A binder for this site on a HAD family phosphatase from a Candidatus Bathyarchaeota archaeon faces a mixed chemical problem. The surface is helical, with exposed leucine, isoleucine and methionine side chains set among lysines, an arginine and glutamates, so any partner that covers the greasy part must also accommodate the charges. All structures and binding effects here are inferred by computation, not observed.

The target sequence is MFDMVIFDWDGTLADTQEVIVLAFQKVLRKVGCEVSDEFLERRIGIGAKNMFREALEIAKIRYDEEMINRLLEEKTKIHLMLTPKIRLFDGVTDLLEALRPLVKLALATMSNREVIEKTLREKGIKSYFNFVITADEVEKPKPDPEAFLKCAEAMRCKPEKCVVIEDSVFGVIAARRAGMKCIAIPSGFYSKSDLEKEKPDLIVDSIKEKNMILTYILGKEKPL

The starting minibinder, 64 residues long, is GPVRIASLTDDEKEAAAVALYDLPREGSGEARRAADDLLDDVFDNNDDVEIDDDVLDFLLEMSQ

A model of the two together, with the target as the first chain:
């Protein structure tokens, strides 16, 4: 039925929220910016630069793009040191193994390439992906569809033959704007109720629901 | 003897950060605060901060 599955990273394949929030808080503290963990958590997926801009704006701290770039570099260094603490959600490798012979696999993330390359290597899953796009190659972060559309272009797939797997409201919106189907998973900050409001094509409770995911992607009535 | 944090290799800094991250993060106490301060020193690559080589060896072994 579908030709390609596009995975999000943070909160979808990898449990990164605690590490990301810690990295932001350490950097923001140095510039006197006080925001809650929840402020950051609900914004994971809009891109690190935008997260810094929004945090500095709410704290009424003046900034320019040079400052944003420095904060991003500092956050990235911390994130890199903590990639060994990042774990894949249960069932990820099983799902990737099952999909690999059936469809093309892409990874689309608003994390930086340096972080993603290190983490994919450490987790031994880089080889599953036919294409990887990161914040480094995208001008407009989610909810803009750019990252997903670039996956489809690179893999020569029509958007209507692509399925996005996402855990965020921003990702569900981006998939719709790309003309793609979306499976939402409440494995990150957003609840099932939050995700339902954006009307994804399917919601599954966990990436462990391999049979439900496969059934949807293949257009079967029964799991394989 | 004491070891300057700035003299650690990238791998040693990563291992120390991982070990310090794994220490209990709930509650309060001198041990928790000291671990958090040392974690900040590792992240910042502070030239002036030294760590006891026995403590460093412990952290590096914990991360394995």

Two binder helices meet the site. On the first, Glu14, Ala17, Val18 and Tyr21 lie against the target's stretch from Met81 to Lys85, while Glu14, Asp22 and Arg25 pair with the target's Lys118, Lys85 and Glu18, respectively. On the second, Phe43 rests in the hydrophobic patch, and Asp36, Asp40 and Asp44 face the target's Lys26 and Lys30. Each step mutates the binder, starting from the running best.

On the matter of Asp41Ala, Asn45Ser and Asp48Arg, predicted binding improves, and this becomes the running best. Position 41 is on the second helix and the others are in the following loop, none steadily touching the target before or after. Removing acids might ease repulsion within this very acidic binder, but the contacts offer no explanation.

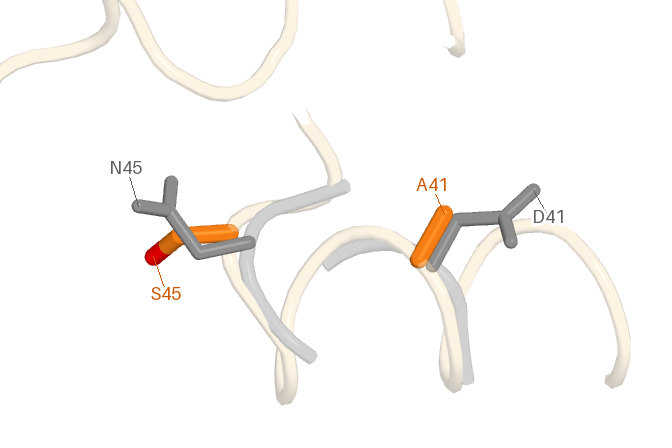
Asn45Ser and Asp41Ala, with old side chains gray and new ones orange; target residues, blue in close-ups, are too distant to appear. Each close-up shows one of several predicted models, with close polar atoms joined by dashes; the text follows the consensus of the predictions, so the two can differ.

The Pro24Val variant should bind much more tightly than the running best, and takes its place. Neither side chain makes lasting contact with the target. Proline lacks the amide hydrogen that a helix needs, so valine plausibly steadies the first helix, which carries Tyr21, Asp22 and Arg25.

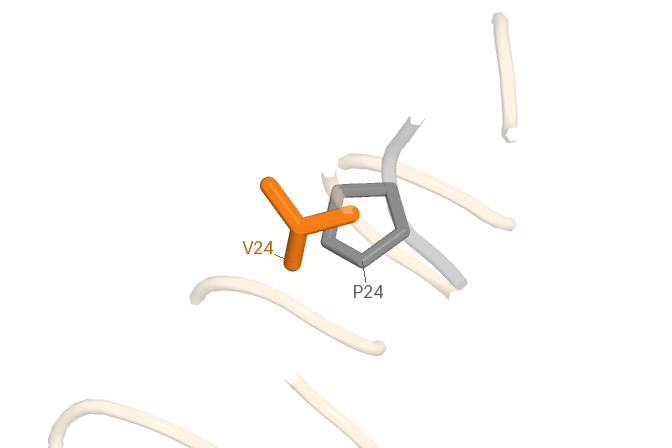
Pro24Val, with no target residue close enough to draw.

With Ala6Ser, computed binding holds steady, and the running best stands. The added hydroxyl sits in a loop off the interface and finds no target partner.

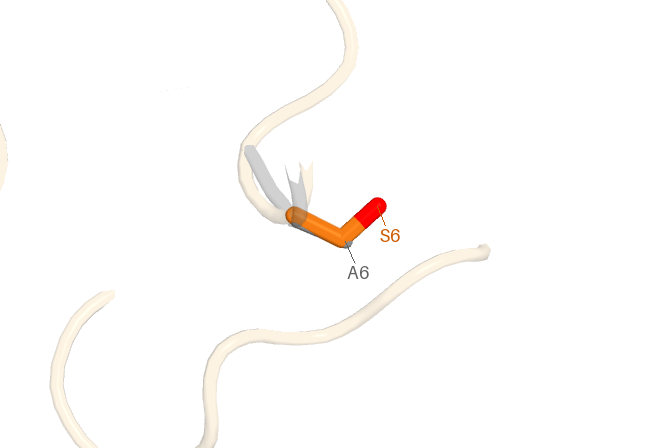
Ala6Ser, with no target residue nearby.

Given Tyr21Phe, Arg25Ser, Asp44Glu and Asp53Glu, predicted binding drops, so these are discarded. Phe21 preserves the tyrosine's packing, Glu44 still pairs with the target's Lys30, and position 53 stays clear of the interface. Ser25, however, offers the target's Glu18 only a hydrogen bond in place of a salt bridge, and the binder's Ala17 leaves the target's Met81. The lost charge pair is a reasonable suspect, though it is not isolated.

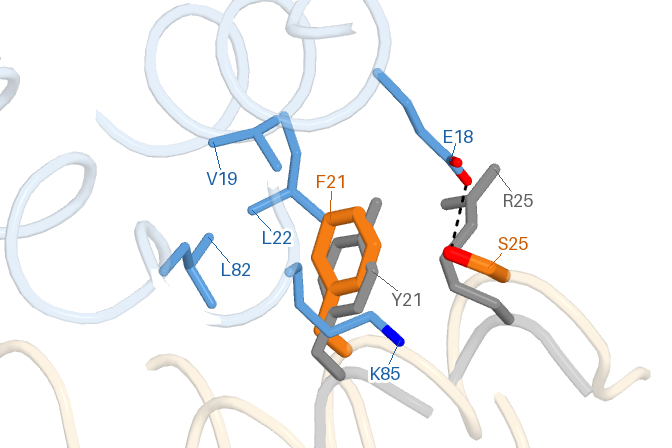
Tyr21Phe and Arg25Ser beside target Glu18, Val19, Leu22, Leu82 and Lys85.

For Pro2Ser, Ala6Ser and Gly27Gln, modelled binding suffers, and the set is dropped. These strand and loop positions have no steady target contacts in either form, so the interface does not account for the loss.

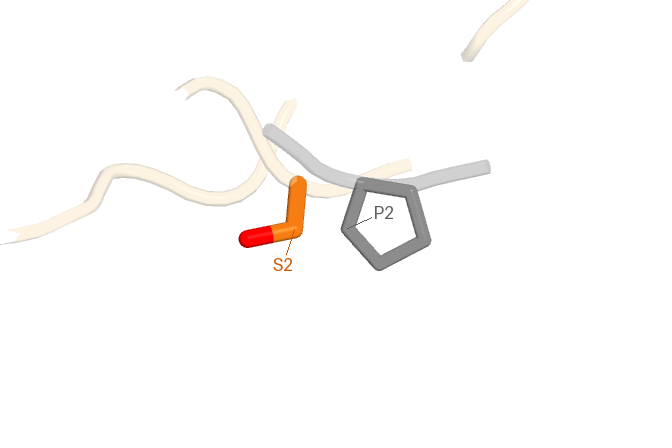
Pro2Ser, with the old binder laid onto the new pose and no target residue in range.

The Pro2Ser variant should bind about as well as the running best, which stays. Ser2 is off the interface, although the backbone of the binder's Phe43 gains a hydrogen bond to the target's Lys77. Since each serine is harmless alone, the previous loss may reflect Gly27Gln or the combination.

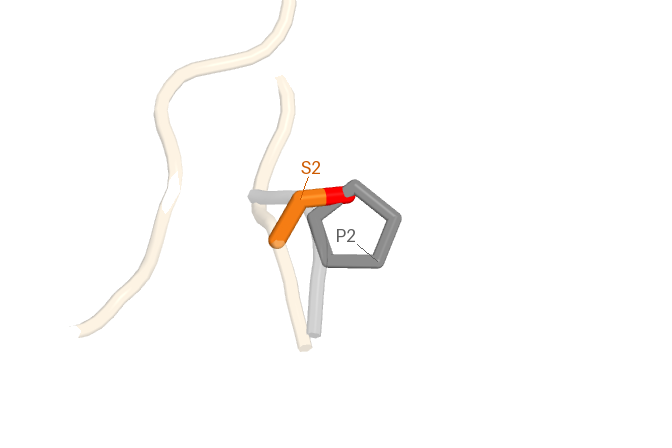
Pro2Ser, with no target residue near enough to show.

With Asp22Ala, Asp40Tyr and Phe43Asn, predicted binding deteriorates sharply, and the variant is rejected. It cannot be placed reliably on the target, so only the old contacts are informative. Asp22 paired with the target's Lys85, Asp40 with Lys26 and by now Arg29, and Phe43 covered Leu22, Ile78, Met81 and Leu82. Removing both acids while putting a small polar amide on that patch probably costs too much at once.

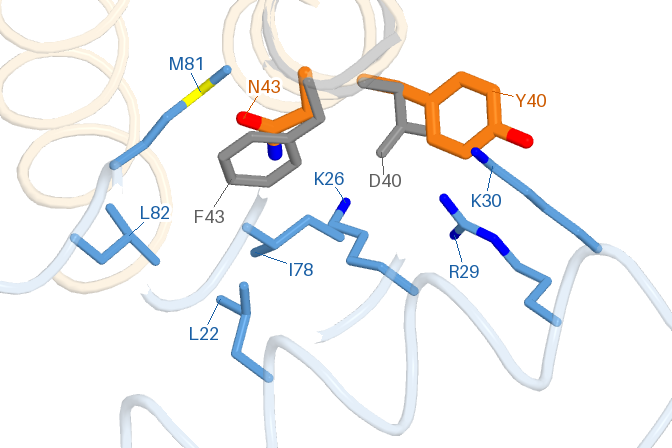
Phe43Asn and Asp40Tyr laid onto the earlier design's pose, beside target Leu22, Lys26, Arg29, Lys30, Ile78, Met81 and Leu82.

Given Asp36Tyr, computed binding falls steeply, and the aspartate stays. In the running best it forms salt bridges with the target's Lys26 and Arg29, whereas tyrosine manages only a hydrogen bond to Arg29. The binder's Asp44 picks up Lys26, evidently without compensating. This mutation comes alone, so it is good evidence that the basic cluster favors a negative charge here.

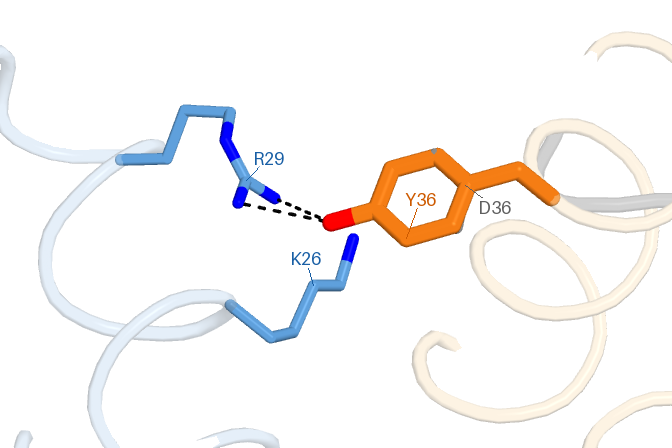
Asp36Tyr with target Lys26 and Arg29.

On Lys13Gln, Tyr21Val, Arg25Ala and Asp40Glu, predicted binding suffers badly, and none is kept. Valine lacks the ring's reach to the target's Glu18 and Val19, and Ala25 gives up the salt bridge to Glu18. Glu40 retains its charge pairs but no longer packs against the target's Lys26, while Gln13 merely grazes Met81. New hydrogen bonds to the target's Lys77 apparently cannot offset these losses.

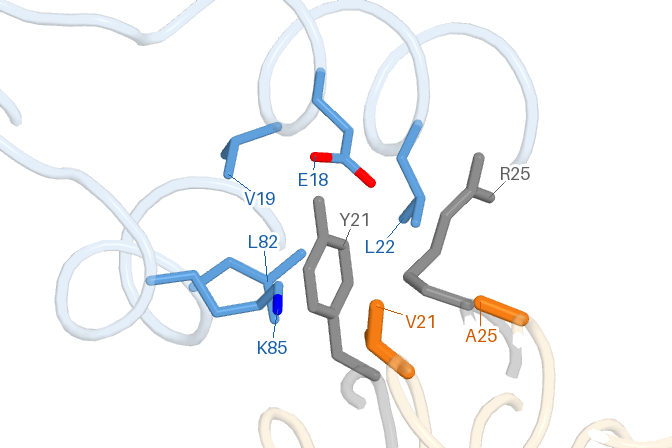
Tyr21Val and Arg25Ala near target Glu18, Val19, Leu22, Leu82 and Lys85.

The variant with Lys13Leu, Phe43Val and Asp44Tyr should bind less tightly than the running best, and is set aside. Val43 touches the target's Lys77, Ile78 and Met81 but loses Leu22, Lys26 and Leu82. Tyr44 trades the salt bridge with the target's Lys30, which passes to the binder's Asp40, for packing on Glu74, Lys77 and Ile78 and a hydrogen bond to the Glu74 backbone. Leu13 only brushes the target. The new ring seems an incomplete substitute for the one removed.

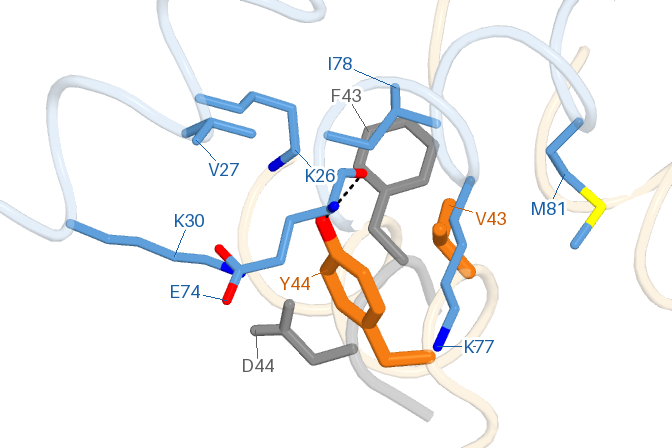
Phe43Val and Asp44Tyr among target Lys26, Val27, Lys30, Glu74, Lys77, Ile78 and Met81.

With Asp22Glu, Val42Phe and Phe43Leu, modelled binding deteriorates greatly, leaving the running best unchanged. Glu22 keeps the salt bridge to the target's Lys85, and Phe42, like the valine, hardly reaches Met81. Leu43 loses the target's Leu22 and Leu82, suggesting that hydrophobicity without the ring's span is insufficient.

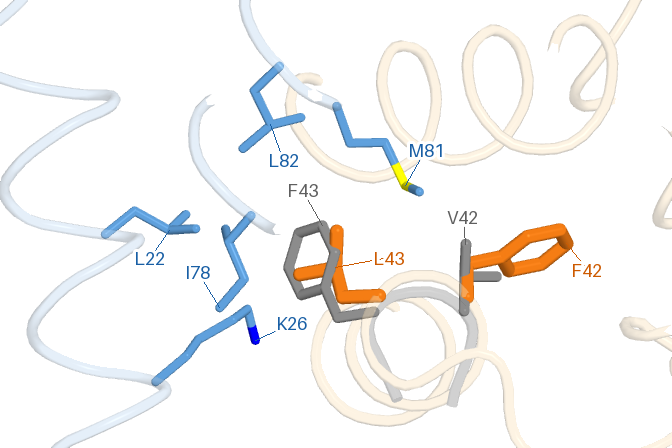
Phe43Leu and Val42Phe beside target Leu22, Lys26, Ile78, Met81 and Leu82.

Given Glu14Arg, Tyr21Met and Asp44Leu, predicted binding drops a long way, and the variant is discarded. Met21 keeps the tyrosine's packing partners. Arg14 escapes the like charge of the target's Glu122 but turns a salt bridge with Lys118 into repulsion, and Leu44 can only lean on the target's Lys30. Electrostatics is a likely culprit, although the binder's Ala17 and Phe43 also lose some packing.

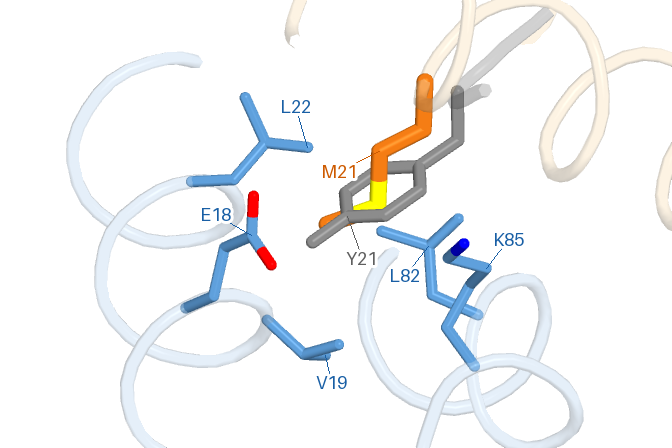
Tyr21Met with target Glu18, Val19, Leu22, Leu82 and Lys85.

As for Ala15Gln, Val18Leu, Arg25Gln and Asp40Glu, computed binding suffers, and they go no further. Gln15 makes no steady contact, and Glu40 keeps the aspartate's partners. Leu18 newly reaches the target's Leu82, but the binder's Glu14 and Ala17 lose packing, perhaps displaced by its bulk. Neutral Gln25 cannot maintain the salt bridge to the target's Glu18.

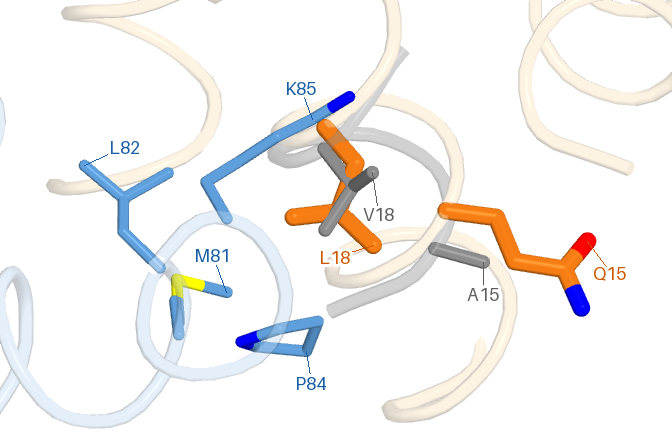
Val18Leu and Ala15Gln near target Met81, Leu82, Pro84 and Lys85.

The Glu50Tyr variant should bind about as well as the running best, and is not adopted. This position is on the binder's second strand, where neither acid nor ring engages the target.

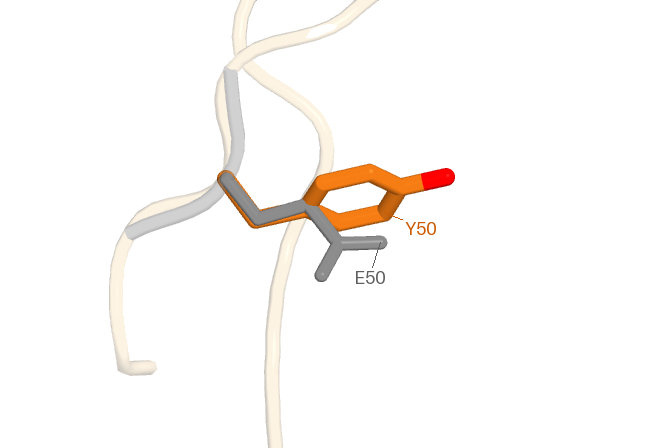
Glu50Tyr, with no target residue within drawing range.

With Lys13Met, Glu14Lys, Phe43Ile and Asp44Asn, predicted binding deteriorates severely, and the set is dropped. No trustworthy bound arrangement emerges. Position 13 had no steady partner, but the other changes reverse the charge facing the target's Lys118, remove the ring from the hydrophobic patch and neutralize the partner of Lys30. Any of these could contribute.

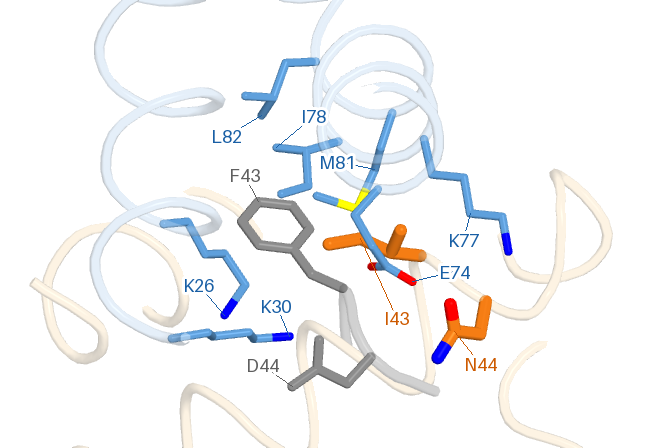
Phe43Ile and Asp44Asn with target Lys26, Lys30, Glu74, Lys77, Ile78, Met81 and Leu82.

Given Ser7Asp, Gly27Gln, Asn46Asp and Glu50Tyr, modelled binding rises, giving a new running best. All lie in loops or a strand without steady target contact, so the cause is not visible at the interface. Glu50Tyr was neutral alone and Gly27Gln appeared in a weaker variant, which suggests that the new aspartates or the combination matter.

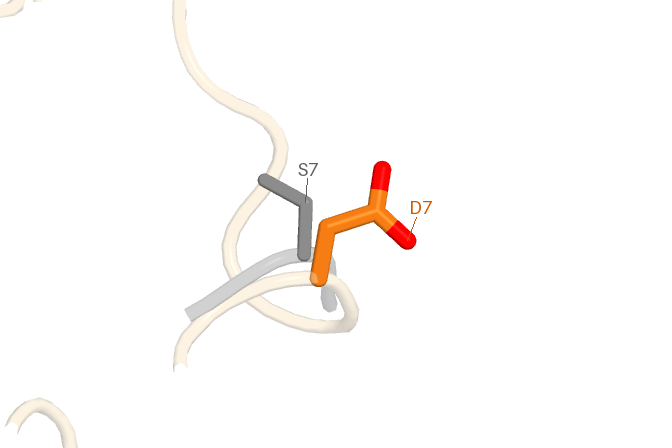
Ser7Asp, with no target residue close by.

On Tyr21Gly, Asp22Glu and Asp40Leu, predicted binding suffers heavily, and the running best stands. The variant finds no dependable position on the target. Glu22 preserves the charge facing the target's Lys85, but glycine removes the ring that lay on Leu22, Leu82 and Lys85 and may loosen the helix, while leucine cannot pair with the target's Lys26 and Arg29.

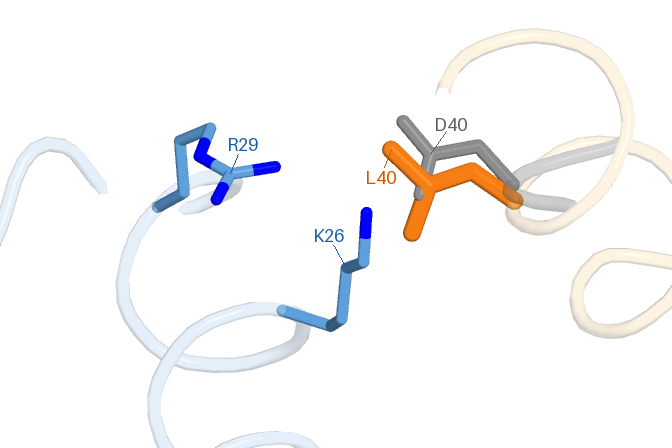
Asp40Leu laid onto the earlier design's pose, with target Lys26 and Arg29.

The variant with Ala17Val, Asp40Asn and Val42Ser should bind far less tightly than the running best, and is not kept. Val17 extends its packing from the target's Met81 to Leu82, and position 42 still only skims Met81. Asn40, nearly aspartate's shape but uncharged, exchanges salt bridges with the target's Lys26 and Arg29 for a hydrogen bond to Lys26. That lost charge is the likeliest cause, though crowding by Val17 or a weaker helix from Ser42 cannot be excluded.

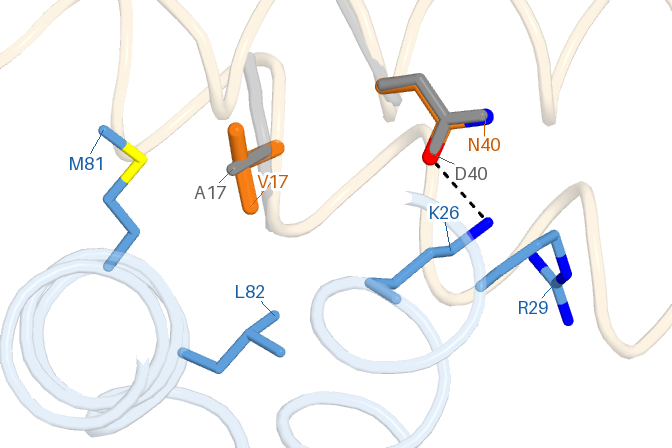
Asp40Asn and Ala17Val beside target Lys26, Arg29, Met81 and Leu82.

The best design overall carries Ser7Asp, Pro24Val, Gly27Gln, Asp41Ala, Asn45Ser, Asn46Asp, Asp48Arg and Glu50Tyr. It has a confidently modelled interface and is predicted to bind far better than the starting design.

Its sequence is GPVRIADLTDDEKEAAAVALYDLVREQSGEARRAADDLLDAVFDSDDRVYIDDDVLDFLLEMSQ

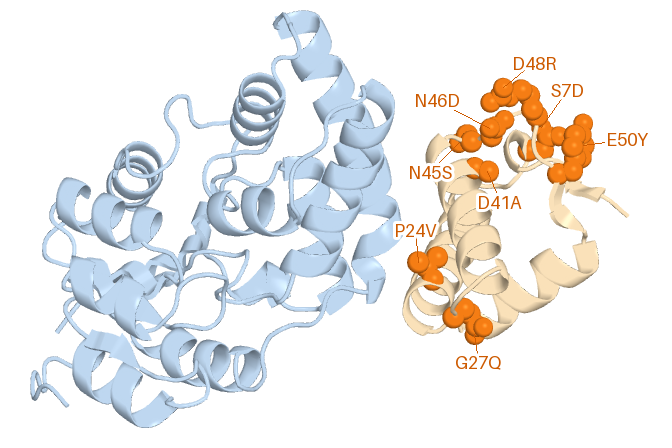
The final complex, with the target pale blue, the binder pale orange and side chains that differ from the start as orange spheres.

For this target, the predictions favor aromatic packing bordered by complementary charges. The binder's Phe43 and Tyr21 cover the patch formed by the target's Leu22, Ile78, Met81 and Leu82, with compact Ala17 and Val18 alongside. Acids suit binder positions 36 and 40 opposite Lys26 and Arg29, 44 opposite Lys30, 22 opposite Lys85 and 14 opposite Lys118, while Arg25 answers the target's Glu18. Of these preferences only Asp36 is tested alone, and the rest are inferred from combined mutations. The models argue against shrinking the rings or neutralizing or reversing those charges. They favor preserving this face and refining the scaffold around it, most clearly by replacing the helical proline at position 24 with valine.